Target, type I restriction enzyme EcoKI subunit R from Clostridium: MFSDIISVISERDKYLASLIESIDKMLLVDSFTVILKSRAIGERVVKNIILIEGITGTDEMNQKDKINLLERQDFFRDDVYRSFHTLRVFGNRAIHDELEGVFETSLMVCRVLYRVLSWYVIVYVCCDFVPSSYIEPDIIGRIAESEKRVSDAVNLVLGKAYV

Starting nanobody, numbered sequentially along the chain: EVQLLESGGGLVQPGGSLRLSCAASGRTSRLLFMGWFRQAPGKGREFVATIYIDVGETYYGDSVKGRFTISRDNSKNTAYLQMNSLRAEDTAVYYCAAQNDDDDDPEDPSSYPYWGQGTQVTVSS

Structure prediction before any mutation:
């Protein structure tokens, strides 16, 4: 989902890259954690922008106030502004157990996260970055790969037992 | 500054349908939620429905769930409320509301700084 973004970010912010990488690993395992980590990624990106832009006096601000401050100073495209709030809002709802359709929500949150990260990379990390069209995760292929790994493990155990 | 203009209210028989429209103008690009509240005579404002603009997620009050559908035409900055299977208790002034700075609960009218003038819906035989 994010391999192009991870490769570019990892040279500048290994912690942020590790957060993004974990989203892909958790998608079929823990959709709730995907939503929470997506909020954490949004918080890290905003913190990085504030540092890069030399904005001071933000230590006591919550994420909502930081996003709105950056918007008032014209740092955001309209869809990016909305997207940072989407990551915050659905992360908050996940914390309070207020979500319906957690898996479907996690897929939507991943689309929003890719939009935010693509913008962040272009503006702050690598202006030559060309985002691909967002590629939805191949859920059917991942299920088939998981089933193959289990089958391969069973065959290995059975093979050892007959040798 | 955002201005909201409702239309489509009127008189309808029980079991009938109406479609309300809310056109937003002004600085609409920053709006996060756009929705509908209603106020019956002698009562407070009741949450009806709202839509989260970025992704189109919809929320409904319990009294209208399954009968009302909120939608949005992004190209026109217009929200629609399709009201089906109308009942006498749906009689109210319907207000469009919008917000650009989410304050936690999209079902709470105090979270909405922008309001339309209201349109009357009357369900009577």
């Amino acid at each position: 989902m994010f391999s192009d973004i991870i490769s570019v970010i990892s040279e500048r912010d290994k912690y942020l890259a590790s957060l993004i990488e974990s989203i892909d690993k958790m998608l079929l395992v823990d959709s709730f954690t995907v939503i929470l980590k997506s909020r954490a990624i949004g918080e890290r990106v905003v913190k990085n922008i504030i540092l890069i832009e030399g904005i001071t006096g933000t230590d006591e601000m919550n994420q909502k106030d930081k996003i709105n401050l950056l918007e008032r100073q014209d740092f955001f495209r309209d869809d990016v502004y909305r997207s940072f709030h989407t990551l915050r809002v659905f992360g908050n709802r996940a914390i309070h157990d207020e979500l319906e359709g957690v898996f479907e929500t996690s897929l939507m949150v991943c689309r929003v996260l890719y939009r935010v990260l693509s913008w962040y990379v272009i503006v702050y990390v690598c202006c030559d970055f060309v985002p691909s069209s967002y590629i939805e995760p191949d859920i059917i292929g991942r299920i088939a790969e998981s089933e193959k790994r289990v089958s391969d493990a069973v065959n290995l155990v059975l093979g050892k037992a007959y040798v | 500054e955002v201005q909201l203009l409702e239309s489509g209210g009127g008189l309808v028989q029980p079991g009938g349908s109406l479609r309300l429209s809310c056109a937003a103008s002004g600085r609409t690009s920053r709006l996060l939620f756009m929705g509908w509240f209603r106020q019956a005579p002698g009562k407070g404002r009741e949450f009806v429905a709202t839509i989260y603009i970025d992704v189109g997620e919809t929320y409904y009050g319990d009294s209208v769930k399954g009968r009302f559908t909120i939608s949005r035409d992004n190209s026109k900055n217009t929200a629609y409320l399709q009201m089906n299977s109308l009942r006498a208790e749906d009689t109210a002034v319907y207000y469009c509301a919008a917000q650009n700075d989410d304050d936690d609960d999209p079902e709470d009218p105090s979270s909405y700084p922008y309001w339309g003038q209201g349109t009357q819906v009357t369900v009577s035989s």

Every structure and effect here is computed, from comparisons of predicted interfaces, rather than measured.

## Mutant 1: CDR1 and CDR2

Problem: The starting nanobody has no reliable placement on the target, so its Leu31 and Glu57 have no assignable partners. Could Leu31Ile/Glu57Ser give it a tighter hold?

Solution: Yes, a tighter hold is predicted, and this becomes the current lead. The backbone of Ile31 hydrogen-bonds to target Arg82, and Ser57 rests against target Phe90. Removing a charge beside that ring may help, though neither change is tested alone.

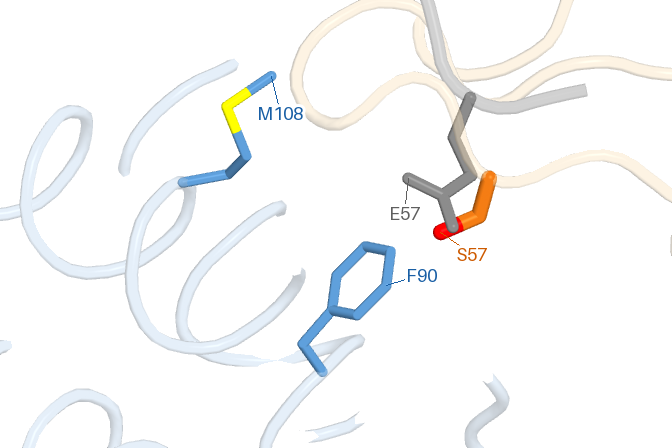
Glu57Ser near target Phe90 and Met108, with the old side chain gray, the new one orange and target residues blue. Each close-up shows one of several predicted models, with close polar atoms joined by dashes; some don't hold up in repeat predictions, and the text doesn't count them.

## Mutant 2: Three loops

Problem: Ser29 grazes target Asp78, Asp79 and Arg82; Tyr52 hydrogen-bonds to target Thr86 and lies against Phe90; Asp102 forms a salt bridge with target Arg88. Should we prioritize Ser29Thr/Tyr52Arg/Asp102Glu?

Solution: No, predicted binding falls far below the current lead's, and the placement becomes uncertain. Arginine may suit the Phe90 surface poorly, but any of the three could be responsible.

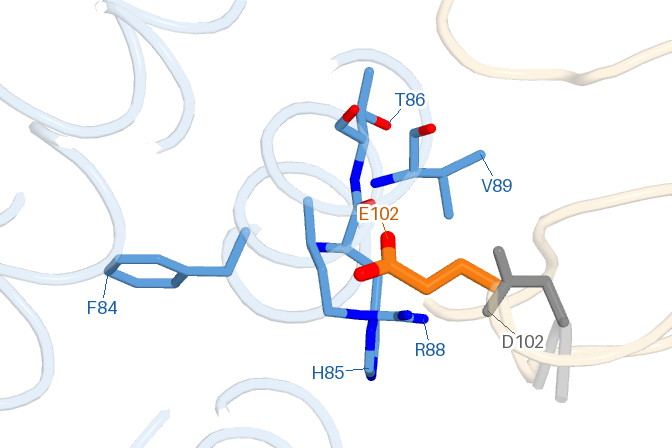
Asp102Glu, laid onto the earlier pose, near target His85, Arg88 and Val89.

## Mutant 3: Position 52

Problem: Does Tyr52Val alone, replacing the CDR2 ring that meets target Thr86 and Phe90, make the binder stickier?

Solution: No, it is predicted to be less sticky, with no dependable binding arrangement. Valine is short and has no hydroxyl, so it probably supplies neither tyrosine's broad contact nor its hydrogen bonds.

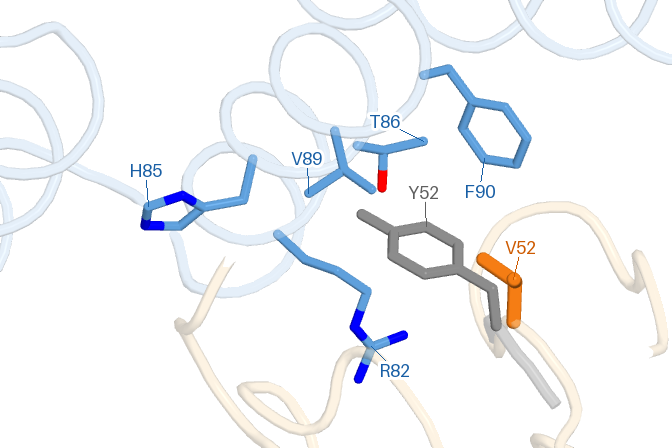
Tyr52Val near target Thr86, Val89 and Phe90.

## Mutant 4: Positions 32, 52 and 54

Problem: Leu32 touches target Arg82 and His85, Tyr52 meets Thr86 and Phe90, and Asp54 forms salt bridges with target Arg82 and Arg115. Is Leu32Thr/Tyr52Leu/Asp54Lys tolerated?

Solution: No, much of the predicted affinity is lost, along with any settled placement. Lysine would bring a positive charge to two arginines, a plausible cause, although the other changes may contribute.

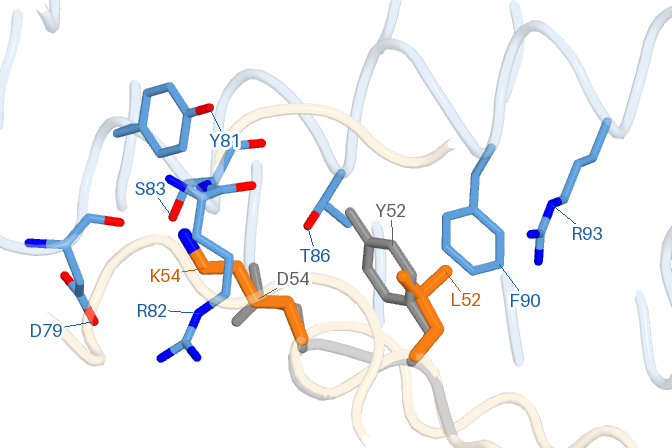
Asp54Lys and Tyr52Leu, laid onto the earlier pose, near target Arg82, Thr86 and Phe90.

## Mutant 5: Position 101

Problem: Asp101, in CDR3, forms a salt bridge with target Lys64. How would you characterise the effect of Asp101Pro?

Solution: Strongly favourable: modelled binding improves greatly, giving a new current lead. Pro101 nestles against target Tyr81 and His85, while the binder's Arg27 and Arg30 reach target Asp78. Proline's compact ring probably suits the aromatic patch and may stiffen the loop, outweighing the lost salt bridge.

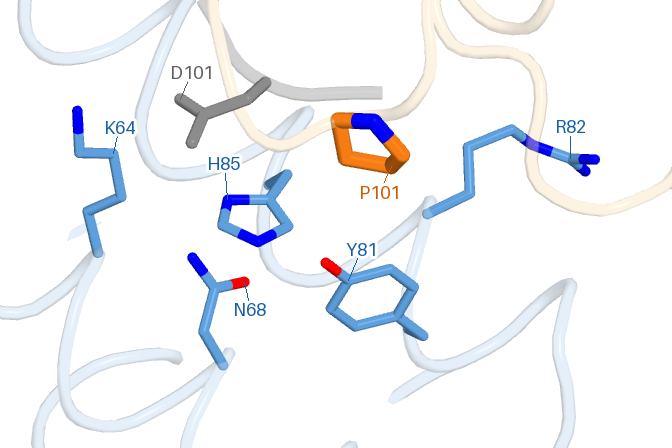
Asp101Pro near target Lys64, Tyr81 and His85.

## Mutant 6: Positions 29 and 31

Problem: The backbone of Ser29 now hydrogen-bonds to target Arg82, which Ile31 only brushes. Could Ser29Gly/Ile31Gln tighten the hold?

Solution: Yes, the computed hold is tighter, and both changes enter the current lead. Their own contacts stay the same, but neighbouring Leu32 trades target Thr86 for Arg82, His85 and Val89. The benefit may come from CDR1 settling differently.

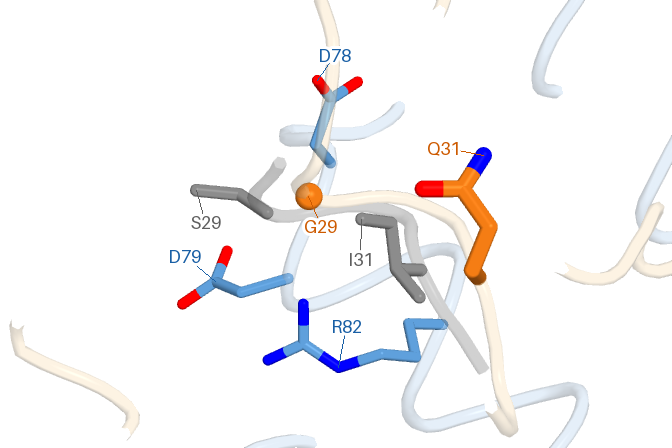
Ser29Gly and Ile31Gln near target Asp78, Asp79 and Arg82.

## Mutant 7: A different ring at 101

Problem: Pro101 sits against target Tyr81 and His85. Should we prioritize Pro101Trp?

Solution: No, expected binding falls. Trp101 touches and hydrogen-bonds to target Tyr81 but leaves His85, and the binder's Arg27 loses its salt bridge with target Glu71. Compactness or backbone restraint seems to matter more here than ring size.

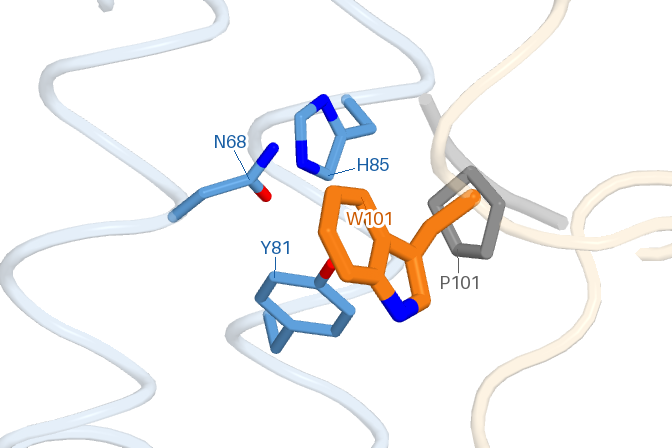
Pro101Trp near target Asn68, Tyr81 and His85.

## Mutant 8: Positions 32, 54 and 106

Problem: Leu32 contacts target Arg82, His85 and Val89; Asp54 pairs with target Arg82 and Arg115; Pro106 has no lasting partner. Does Leu32Met/Asp54Arg/Pro106Val make the binder stickier?

Solution: No, it is predicted to be far less sticky and cannot be placed reliably. As with lysine, repulsion at position 54 is a likely reason, though again it is not isolated.

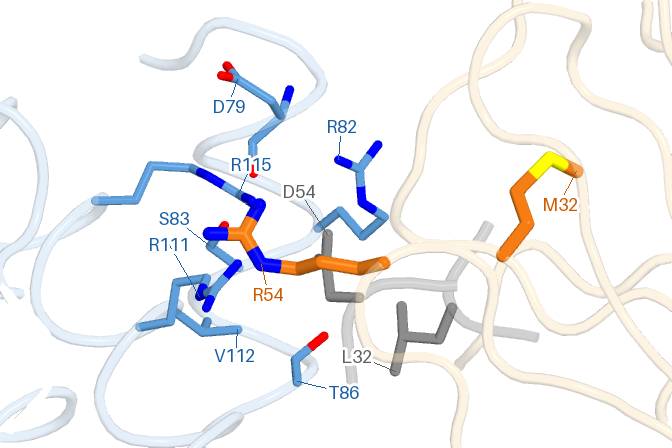
Asp54Arg and Leu32Met, laid onto the earlier pose, near target Arg82, Thr86 and Arg115.

## Mutant 9: Positions 31, 52 and 102

Problem: Gln31 skims target Arg82. Tyr52 now meets target Phe90 and hydrogen-bonds to Arg93, while Asp102 hydrogen-bonds to target Asn68 and, through its backbone, Lys64. Is Gln31Leu/Tyr52Leu/Asp102Thr tolerated?

Solution: No, computed affinity drops sharply. Leu52 keeps target Phe90 but cannot bond to Arg93. Leu31 and Thr102 make backbone hydrogen bonds to target Arg82 and Arg88, respectively. These apparently fail to replace the polar contacts of Tyr52 and Asp102.

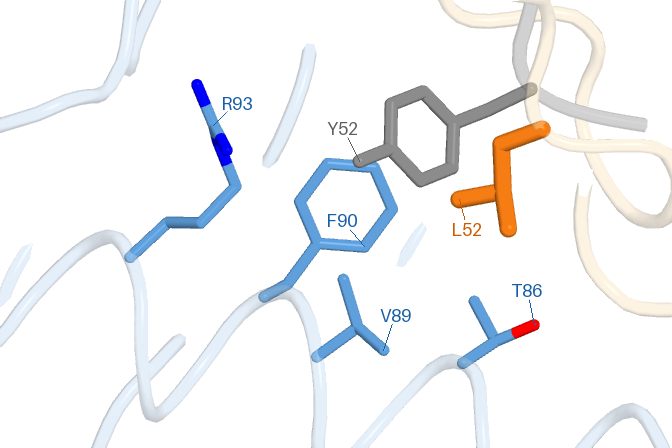
Tyr52Leu near target Val89, Phe90 and Arg93.

## Mutant 10: Positions 29 and 54

Problem: Gly29 bonds to target Arg82 through its backbone, and Asp54 touches target Val112 while bridging Arg82 and Arg115. What does Gly29Ala/Asp54Glu do to binding?

Solution: It is strongly unfavourable in the prediction. Both positions keep their contacts, so those do not explain the result. However, Leu32 leaves target Arg82 and His85, and Arg30 loses contact with target Glu71. Perhaps the longer acid nudges the binder out of position.

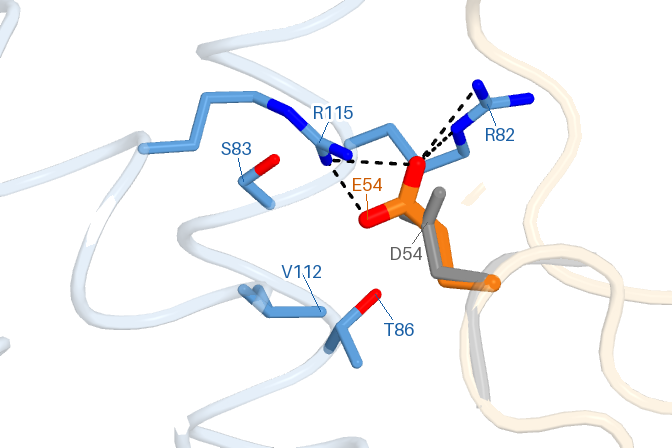
Asp54Glu near target Arg82, Val112 and Arg115.

## Mutant 11: Position 99

Problem: Gln99, in CDR3, makes no consistent contact with the target. Could Gln99Ser tighten the hold?

Solution: No, the modelled hold stays similar, and the current lead stands. Ser99 also lacks a partner, and shifts elsewhere seem to cancel: Arg30 gains a salt bridge with target Asp78 as Arg27 loses one with target Glu71.

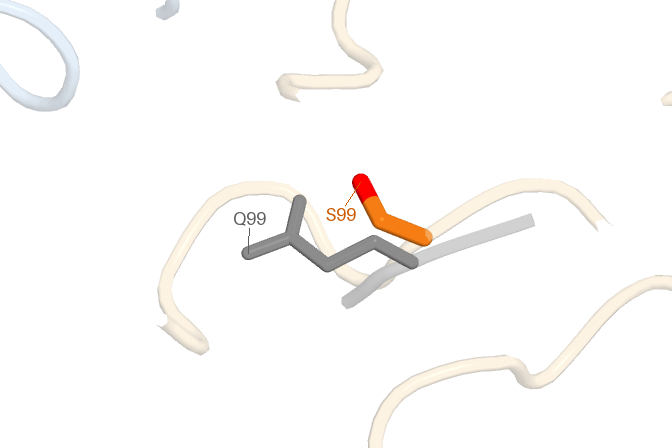
Gln99Ser, with no target residue close enough to draw.

## Mutant 12: Positions 53, 55 and 101

Problem: Ile53 touches target Arg82, Val55 fits against target Phe90, Thr105 and Met108, and Pro101 meets target Tyr81 and His85. Should we prioritize Ile53Pro/Val55Phe/Pro101Asp?

Solution: No, predicted binding falls steeply and no clear arrangement emerges. Restoring Asp101 undoes an earlier gain; proline may also distort CDR2, and phenylalanine may crowd valine's niche.

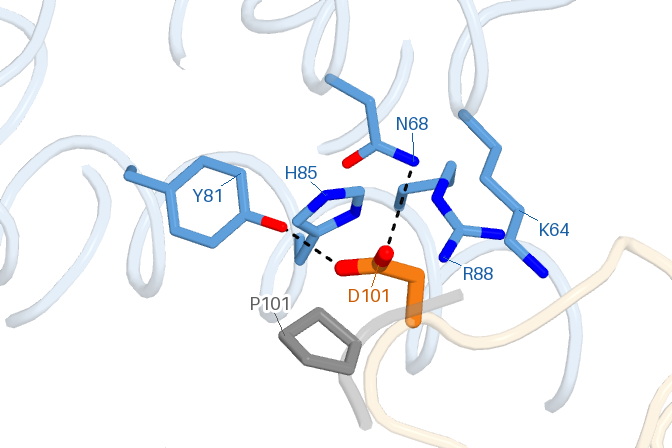
Pro101Asp near target Lys64, Tyr81 and His85.

## Mutant 13: Positions 30, 59 and 101

Problem: Arg30 pairs with target Glu71 and touches Asp78 and Tyr81. Tyr59 leans on target Arg93, and Pro101 on Tyr81 and His85. Does Arg30Glu/Tyr59Gln/Pro101Leu make the binder stickier?

Solution: No, it is expected to be much less sticky, and its placement is unresolved. Glu30 would face two target acids, suggesting repulsion, but losing the tyrosine and proline could matter too.

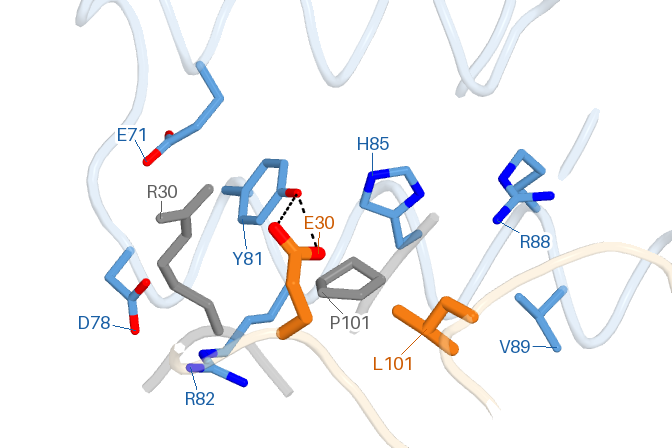
Pro101Leu and Arg30Glu near target Glu71, Asp78, Tyr81 and His85.

## Mutant 14: Positions 27, 32 and 54

Problem: Arg27 forms salt bridges with target Glu71 and Asp78, Asp54 does so with target Arg82 and Arg115, and Leu32 contacts target Arg82, His85 and Val89. Is Arg27Asn/Leu32Phe/Asp54Trp tolerated?

Solution: No, the predicted loss of affinity is large, and the binder shifts. Asn27 has no steady partner, Phe32 retains only target His85, and Trp54 only target Arg82. Added bulk seems a poor substitute for paired charges.

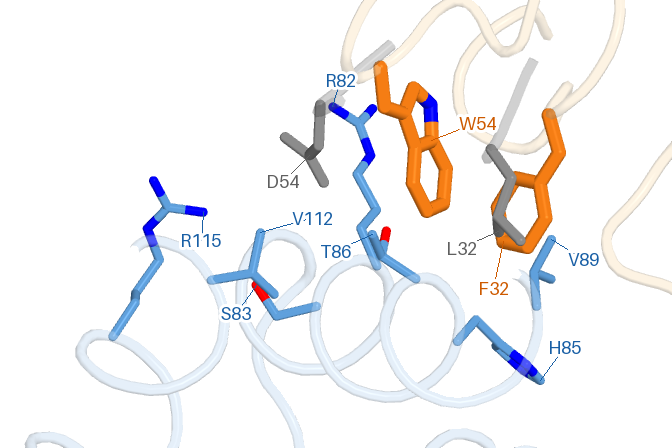
Asp54Trp and Leu32Phe near target Arg82, His85 and Arg115.

## Mutant 15: Positions 29, 31 and 99

Problem: Gly29 holds its backbone bond to target Arg82, Gln31 just reaches that arginine, and Gln99 has no partner. How would you characterise Gly29Ala/Gln31Ile/Gln99Ser?

Solution: Favourable: computed binding improves, and all three pass into the current lead. Ala29 keeps the bond and adds contact with target Asp78 and Asp79, while Ile31 and Ser99 remain peripheral. Alanine's methyl may fill a small gap, though the credit cannot be assigned. Its presence here also points to Glu54 as the likelier trouble in mutant 10.

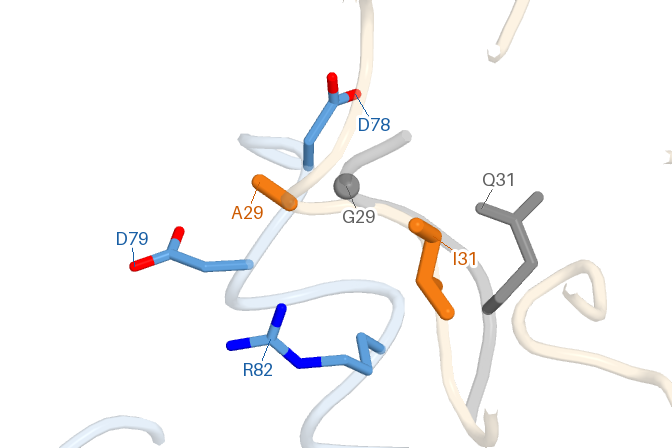
Gly29Ala and Gln31Ile near target Asp78, Asp79 and Arg82.

## Mutant 16: Position 54

Problem: Asp54 still touches target Val112 and pairs with Arg82 and Arg115. Could Asp54Gly give a tighter hold?

Solution: No, a looser hold is predicted. Gly54 makes no sustained contact, and neighbouring Val55 leaves target Thr105. This single change shows that the aspartate contributes, most likely through its salt bridges.

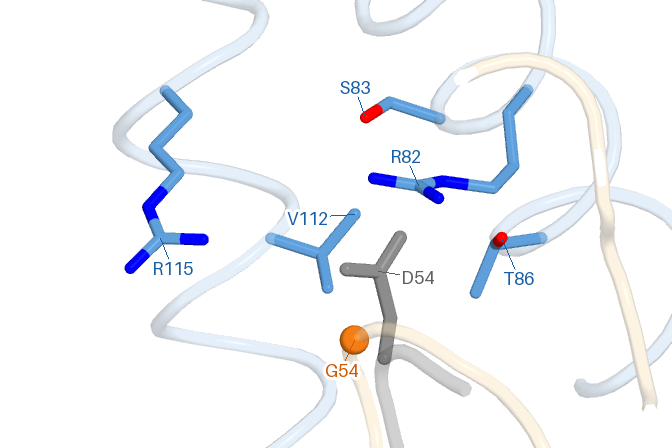
Asp54Gly near target Arg82, Val112 and Arg115.

## Mutant 17: Positions 57, 102 and 104

Problem: Ser57 touches target Phe90; Asp102 engages target Lys64, Asn68 and His85; Asp104 forms salt bridges with target Lys64 and Arg88. Should we prioritize Ser57Met/Asp102Thr/Asp104Gln?

Solution: No, expected binding falls. Met57 extends to target Leu99, but Thr102 only grazes target Val89 and Gln104 loses its partners. Although the binder's Asp103 picks up target Arg88, removing two acids from this basic patch probably costs more than is gained.

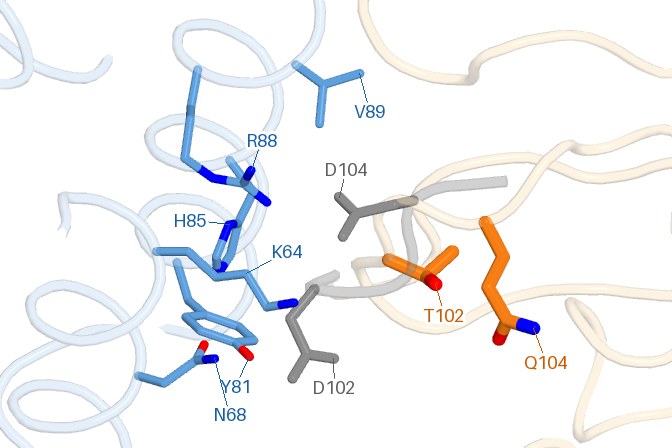
Asp102Thr and Asp104Gln near target Lys64, Asn68 and Arg88.

## What this target wants

The best design is mutant 15, carrying Ser29Ala/Leu31Ile/Glu57Ser/Gln99Ser/Asp101Pro relative to the start, with a confidently modelled interface and far better predicted binding.

Its sequence: EVQLLESGGGLVQPGGSLRLSCAASGRTARILFMGWFRQAPGKGREFVATIYIDVGSTYYGDSVKGRFTISRDNSKNTAYLQMNSLRAEDTAVYYCAASNPDDDDPEDPSSYPYWGQGTQVTVSS

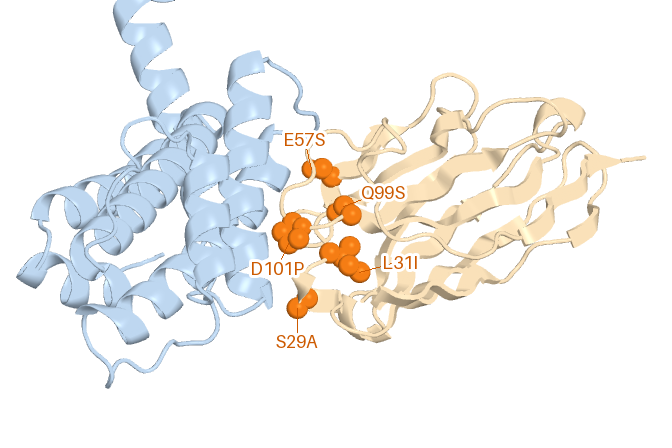
The final complex, target pale blue and binder pale orange, with side chains that differ from the start as orange spheres.

The predictions favour matched charges around a nonpolar centre. The binder's Arg27 and Arg30 face target Asp78, with Arg30 also reaching Glu71. Its Asp54 bridges target Arg82 and Arg115, and its Asp102 and Asp104 serve the patch around target Lys64, Asn68 and Arg88.

Between these, the binder's Tyr52, Val55 and Ser57 surround target Phe90, Leu32 meets target Thr86, and compact Pro101 fits target Tyr81, Arg82 and His85. A small residue suits position 29, whose backbone bonds to target Arg82.

Single changes support Tyr52, Asp54 and Pro101 most directly; the other preferences rest on contacts and combined changes. The predictions argue against shrinking Tyr52, replacing Pro101, removing or reversing the paired charges, and putting anything longer than aspartate at position 54.